# Nanobody substitutions at the surface of ThiS

The surface this nanobody covers on the sulfur carrier protein ThiS, from Betaproteobacteria, spans helix, strand and loop, and mixes acidic and polar side chains with hydrophobic ones. All structures and changes in binding described here are computed from modelled interfaces, and none is measured.

Target sequence: MMEIILNKEPYVLQAAGHQLSDLMDELNLPAQAMAIAVNRTVITKTKWAECTLQAHDRVDIVRAIGGG

Starting nanobody: QWQLVESGGGLVQAGGSLRLSCTASGFTISILSMGWYRQTAGNEREWVAFISSRGNTAYADSVKGRFTISRDNAKNTVYLQMNSLKPEDTAVYYCATRPLSVDLSLIGKLYWGQGTPVTVSS

This is the structural model for those sequences.
């Protein structure tokens, strides 16, 4: 099991795959409405399936829609 | 109100099998990832198995090859098939999910069922 820092809190990944797309699936978040940074680098949605998380990575998930 | 209700626990001999069920009411699980956890007395709940909304699965190392998580979205139910049970599998088993939400202050929060006890005798 791998632990990351998710929105400033410890979080243990549960999916067998450790890609960002796997994290979004296990969190039940609407992917099209979110922006993600890993270790302060924004990862675009088209790259989420290619971004492999490592232990203790800092992952920040925020709403992507401006305005409102 | 929404709830998760686990069933299927009981007493079983080592080497035996049980199938746990977790049925959701008040909400639909078809778009949700679901998980099974277990807890022994005096310990924190331990993750056991996960199934995504697309059917992708993952397991704790201690149960790989023996346990299988599955879902039946038409019955709003998740299953845990437990084979080759060992005394160390004795625990209260909980079904859990993260509700669909855009409220990021709740990110990572799990909501639990009441639990179903499993005892594996040697």
């Amino acid at each position: 099991m791998m632990e990351i820092i998710l929105n400033k809190e410890p979080y243990v990944l549960q999916a067998a795959g450790h890609q960002l797309s796997d994290l979004m699936d296990e969190l039940n978040l609407p992917a099209q409405a979110m922006a993600i940074a890993v270790n302060r680098t924004v990862i675009t949605k088209t790259k989420w399936a290619e971004c492999t998380l490592q232990a203790h990575d800092r992952v920040d998930i925020v709403r992507a829609i401006g305005g409102g | 109100q929404w709830q998760l209700v686990e069933s299927g626990g009981g007493l079983v001999q080592a080497g035996g099998s049980l199938r746990l069920s977790c049925t959701a009411s008040g909400f639909t699980i078809s778009i949700l990832s679901m998980g099974w956890y277990r807890q022994t007395a005096g310990n924190e709940r331990e993750w056991v198995a996960f199934i995504s909304s697309r059917g992708n699965t993952a397991y704790a190392d201690s149960v790989k090859g023996r346990f299988t998580i599955s879902r039946d979205n038409a019955k709003n139910t998740v299953y845990l098939q437990m084979n080759s049970l060992k005394p160390e599998d004795t625990a209260v088993y909980y079904c859990a999910t993260r509700p669909l939400s855009v409220d990021l202050s709740l990110i990572g929060k799990l909501y639990w069922g009441q639990g179903t006890p499993v005892t594996v005798s040697s």

Numbering is sequential along each chain and follows no antibody scheme. Each variant is made from and compared with the reference, the best design so far. The first reference is the starting nanobody, which cannot be placed reliably on the target.

Variant 1. L32->F/R54->Y puts aromatic rings into the binder's CDR1 and CDR2, replacing residues whose contacts are unknown. The predicted outcome is no real change in binding to the target. The placement is still uncertain, so there are no contacts to explain the result, and the reference stays.

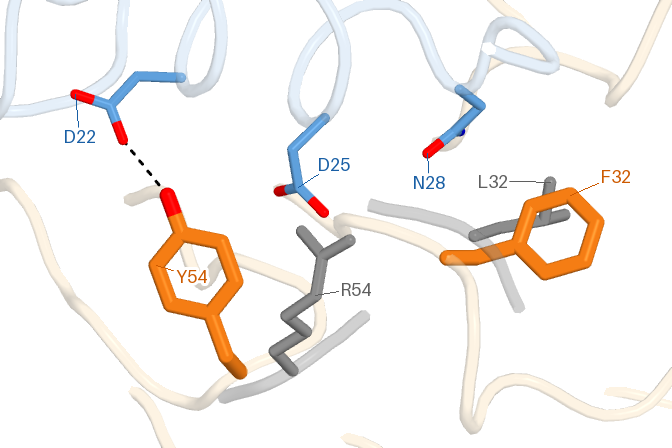
Binder L32->F/R54->Y with target D22, D25 and N28, showing old side chains in gray, new ones in orange and target residues in blue. Here and below, any dashes link polar atoms that lie close in one sampled model; the description keeps to bonds found in a majority of the models.

Variant 2. L32->N exchanges the same CDR1 leucine for a polar amide of similar size. With this substitution, the modelled complex seems about as tightly bound, and its pose remains unsettled. The identity of this side chain may matter little in the starting design, and leucine is retained.

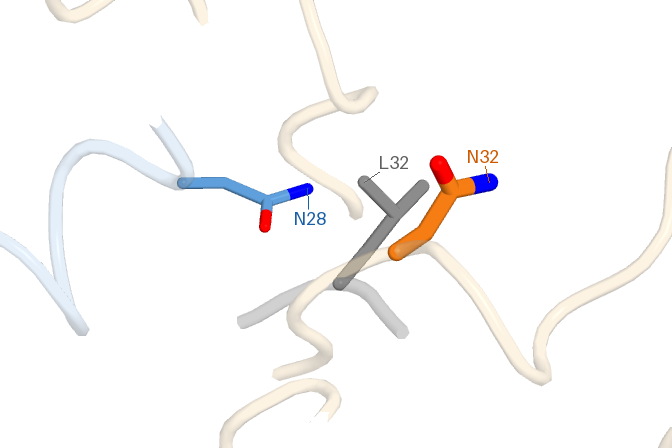
Binder L32->N with target N28.

Variant 3. S101->H places an imidazole ring in CDR3, where the serine has no assignable partner. Compared with the reference, this binder shows essentially no change in predicted affinity. The histidine grazes target L29 and P30, probably too lightly to add much, and is not carried forward.

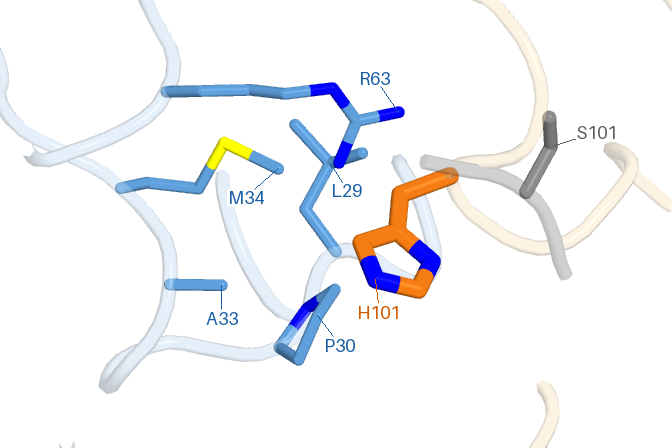
Binder S101->H with target L29, P30, A33, M34 and R63.

Variant 4. F50->S/R98->L removes a ring from CDR2 and a positive charge from CDR3, neither with known contacts in the reference. The computed outcome is a loss of binding, and the pair is dropped. No dependable pose emerges, and the cost cannot be divided between the substitutions.

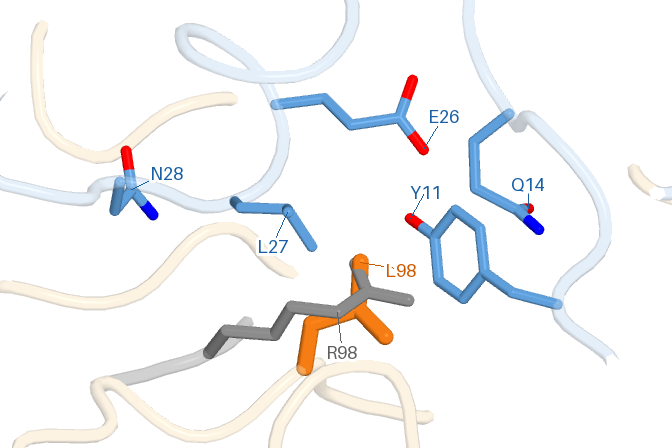
Binder R98->L with target Y11, Q14, E26, L27 and N28.

Variant 5. S33->R replaces a small CDR1 residue, its partners undefined, with a long cationic one. The predicted complex seems more loosely bound, so serine stays. The added bulk or charge may be unwelcome, but the geometry is too uncertain to tell.

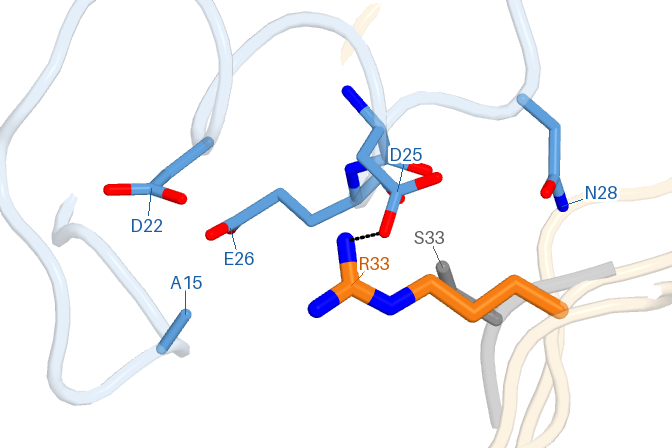
Binder S33->R with target A15, D22, D25, E26 and N28.

Variant 6. S53->R makes the same exchange in CDR2, again at a serine without established contacts. Against the reference, the binder shows no appreciable change in expected affinity. It still lacks a reliable placement, leaving no evidence that the arginine finds an acidic partner. The reference stands.

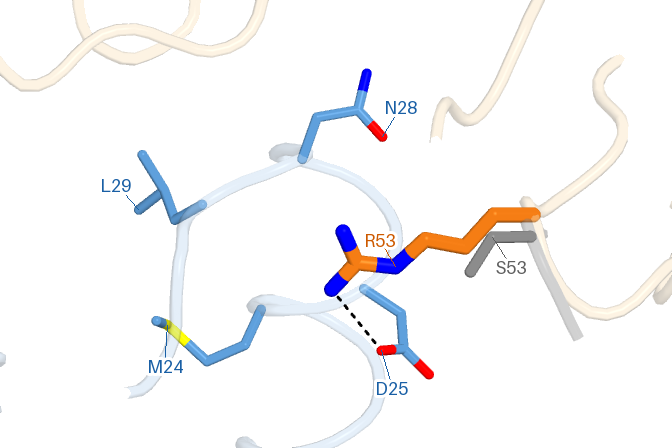
Binder S53->R with target M24, D25, N28 and L29.

Variant 7. S33->L/R98->V turns polar residues in CDR1 and CDR3, whose contacts are unresolved, into branched hydrophobic ones. The outcome is a predicted loss of binding, and neither is kept. Lost hydrogen-bonding capacity is a possible cause, though no trustworthy pose supports it and neither substitution is isolated.

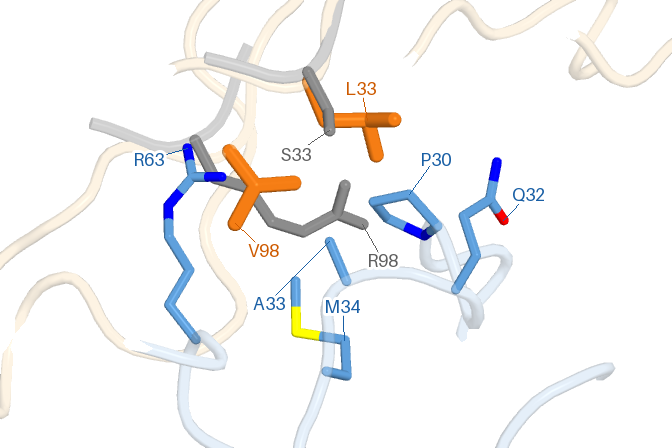
Binder S33->L/R98->V, with the old binder laid onto the new pose, beside target P30, Q32, A33, M34 and R63.

Variant 8. L100->Y/L104->P replaces two CDR3 leucines whose partners are unknown. With this pair, the modelled complex seems more tightly bound, and the variant becomes the reference. The pose is now well defined: binder Y100 rests against target N28 and P30, while binder P104 brushes target N7, I61 and R63. Aromatic rings often pack well on proline, and a proline within CDR3 may restrain the loop. Either effect, or both, could account for the gain.

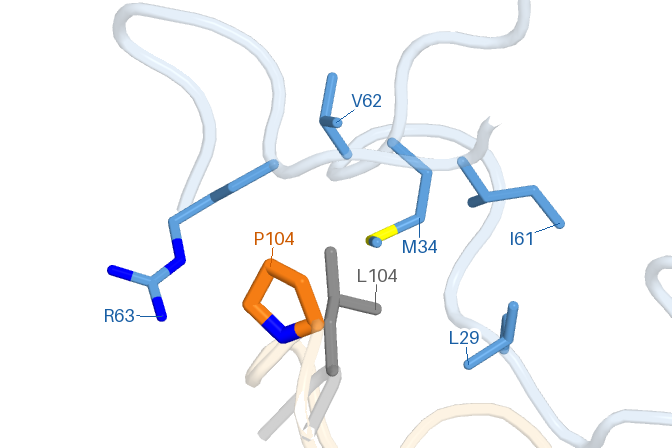
Binder L104->P with target L29, M34, I61, V62 and R63.

Variant 9. S52->K lengthens a CDR2 residue that only just reaches target D25. In comparison to the reference, the binder shows a loss of predicted affinity. It can no longer be placed with confidence. Although lysine might seem a natural partner for aspartate, there may be too little room for it here, and serine stays.

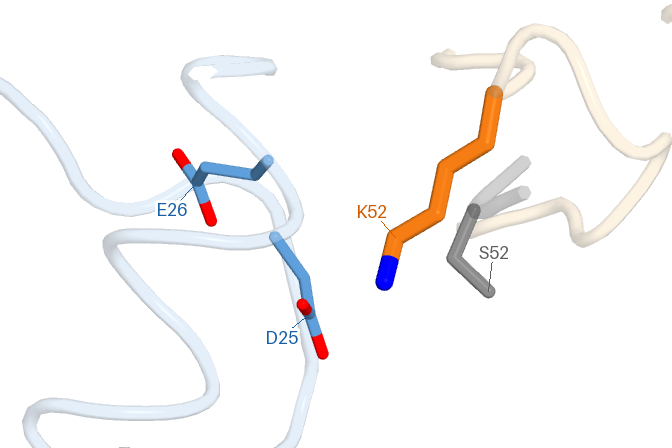
Binder S52->K with target D25 and E26.

Variant 10. R98->L, now on its own, replaces a CDR3 arginine that hydrogen-bonds to target Y11, lies against target Y11 and L27, and bonds through its backbone to target N28. The computed outcome is a large loss of binding, and the pose becomes uncertain. Leucine is shorter and cannot form the side-chain hydrogen bond, which suggests that arginine's reach and polar tip help anchor the loop. Arginine is retained.

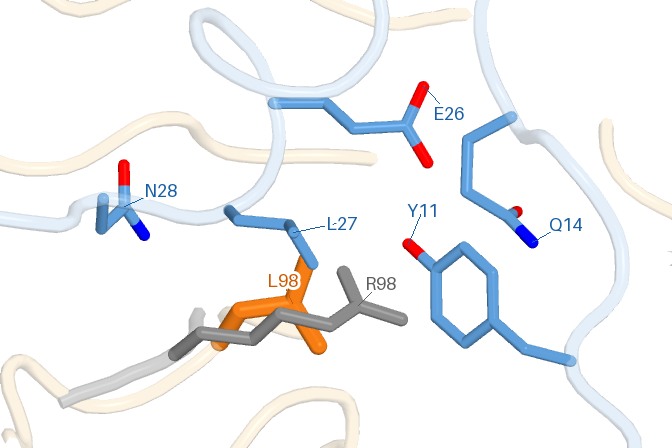
Binder R98->L with target Y11, Q14, E26, L27 and N28.

Variant 11. A58->N adds an amide to a CDR2 residue in faint contact with target Q14 and A16. The predicted complex seems far more tightly bound, making this the new reference. The asparagine hydrogen-bonds to the backbone of target Q14 and fits against target A15 and A16. Elsewhere, binder R54 gains a salt bridge to target D25. A loop with small side chains leaves its backbone accessible, and an amide that engages it may seat CDR2 better as a whole.

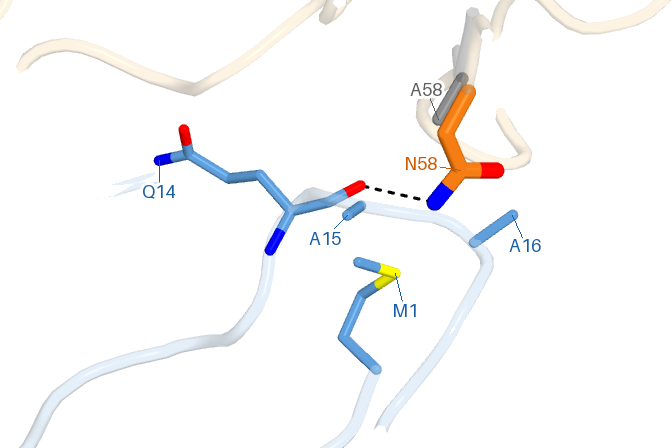
Binder A58->N with target M1, Q14, A15 and A16.

Variant 12. I107->F enlarges a CDR3 residue nestled against target L6, L29 and I61. Relative to the reference, the binder shows a loss of computed affinity. The ring keeps target L29 and I61 and reaches M34, but gives up L6. This hydrophobic patch probably suits the branched shape of isoleucine, which stays, better than a flat ring.

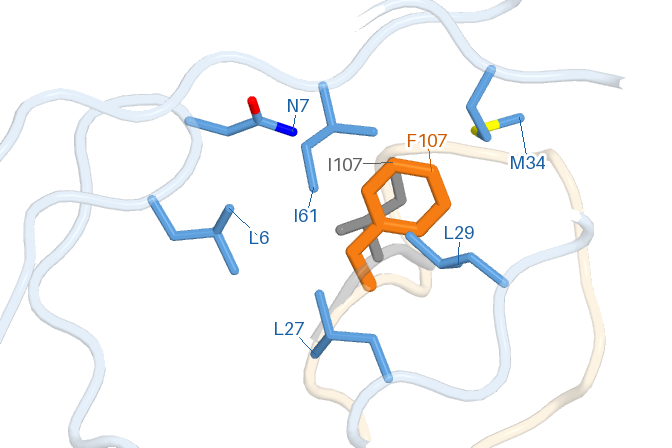
Binder I107->F with target L6, N7, L27, L29, M34 and I61.

Variant 13. S33->W/F50->V alters CDR1 and CDR2. The serine hydrogen-bonds to the backbone of target D25, contacts target E26 and bonds through its own backbone to target N28, while the phenylalanine covers target Q14, A15 and E26. The predicted outcome is a large loss of binding, and the pair is set aside. Tryptophan contacts target Q14 and E26 and keeps the N28 bond but loses the one to D25, and valine reaches only target Q14. A new hydrogen bond from binder R98 to the backbone of target E26 does not compensate. Both the missing serine bond and the missing phenyl ring could contribute.

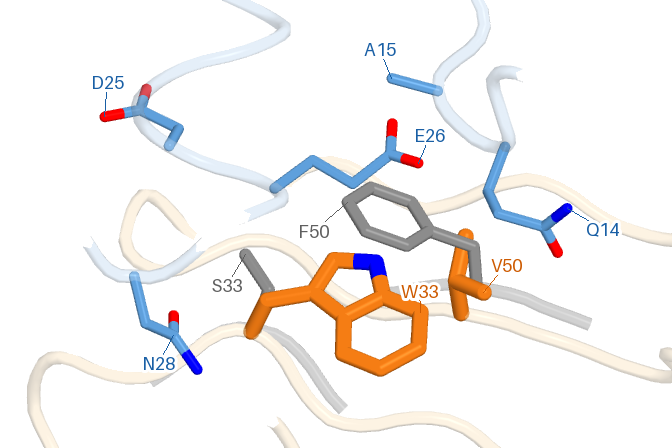
Binder S33->W/F50->V with target Q14, A15, D25, E26 and N28.

Variant 14. V102->S makes a CDR3 residue that leans on target P30 and M34 smaller and polar. With it, the modelled complex seems more tightly bound, and the variant becomes the reference. The valine's packing gives way to a hydrogen bond from the serine's backbone to target R63. Since that bond does not use the hydroxyl, the benefit may come from letting the main chain shift once the branched side chain is gone.

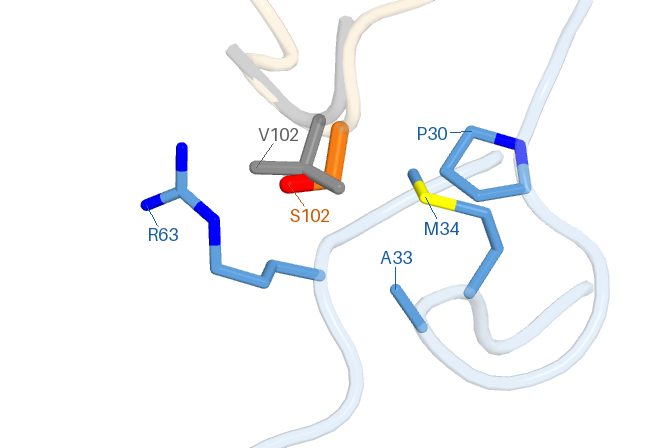
Binder V102->S with target P30, A33, M34 and R63.

Variant 15. P99->H replaces a CDR3 proline that skims target L27 and N28. Compared with the reference, the binder shows no real change in predicted affinity. Histidine makes the same marginal contacts, so its ring probably adds little to the interface. Proline stays.

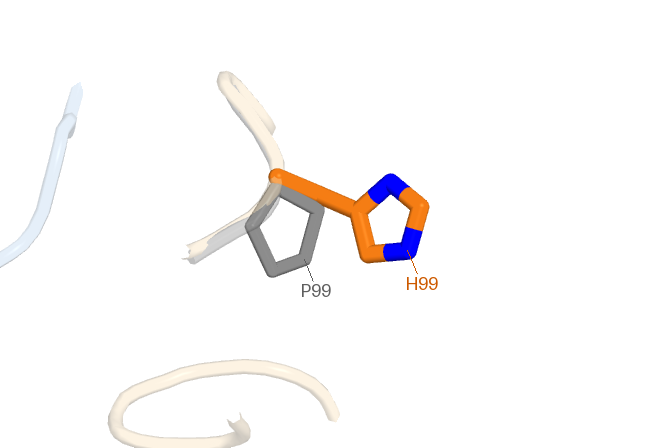
Binder P99->H, with no target residue close enough to draw.

Variant 16. P99->R puts a long, charged side chain in place of that proline, at the fringe of target L27 and N28. The computed outcome is no real change in binding, and the reference holds. Arginine also only skims those residues. Similar results from proline, histidine and arginine suggest that this side chain lies largely outside the interface.

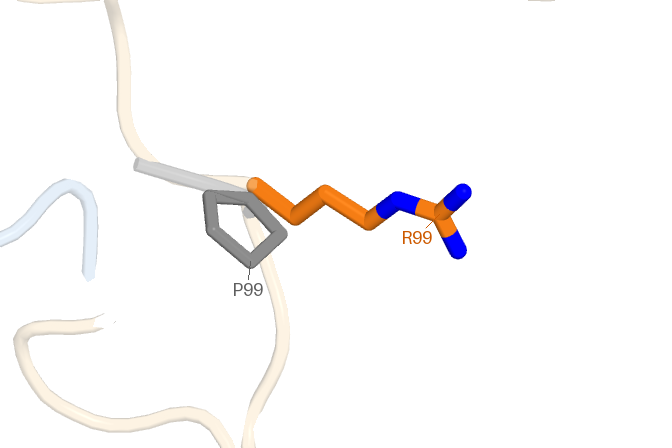
Binder P99->R, with no target residue near enough to be shown.

The best design overall is variant 14, which carries A58->N/L100->Y/V102->S/L104->P. It has a confidently modelled interface and is predicted to bind far better than the starting nanobody.

Final sequence: QWQLVESGGGLVQAGGSLRLSCTASGFTISILSMGWYRQTAGNEREWVAFISSRGNTNYADSVKGRFTISRDNAKNTVYLQMNSLKPEDTAVYYCATRPYSSDPSLIGKLYWGQGTPVTVSS

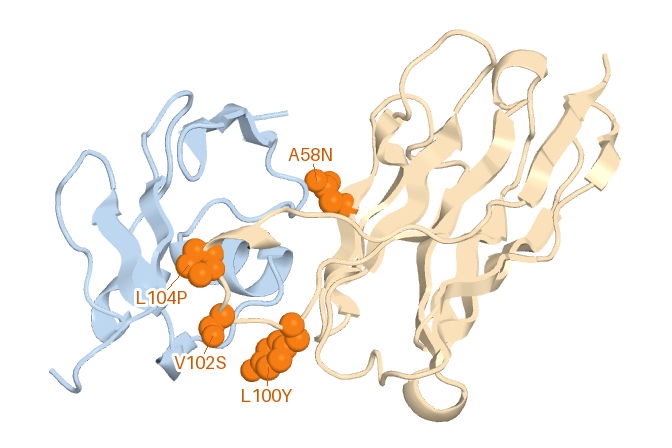
The whole final complex, with the target in pale blue, the binder in pale orange and side chains that differ from the start as orange spheres.

Around target D25 to N28, the predictions favor small hydrogen-bonding residues. Binder S33 bonds to the backbone of target D25, binder S53 to that same aspartate, and binder T97 to target N28. Of these, position 53 accepts arginine in the starting design and position 97 is untested. At the target's Q14 to A16 loop, they favor an amide at binder position 58, the clearest single improvement. The binder's aromatic F50, W47 and Y37 also meet this loop, although their individual contributions are not isolated.

In the binder's CDR3, the predictions favor arginine at 98 against target Y11 and L27, a branched aliphatic residue at 107 against target L6, L29 and I61, and a small residue at 102 whose backbone can reach target R63. Tyrosine at binder position 100 and proline at 104 are supported as a pair, while position 99 tolerates quite different side chains.

The binder changes to avoid, on these predictions, are leucine at 98, phenylalanine at 107 and lysine at 52. Enlarging S33 or shrinking F50 also accompanies weaker predicted binding wherever it is tried, though mostly in paired substitutions. Adding positive charge near the target's acidic residues brings no predicted gain, so fit and well-placed hydrogen bonds appear to be the better guide.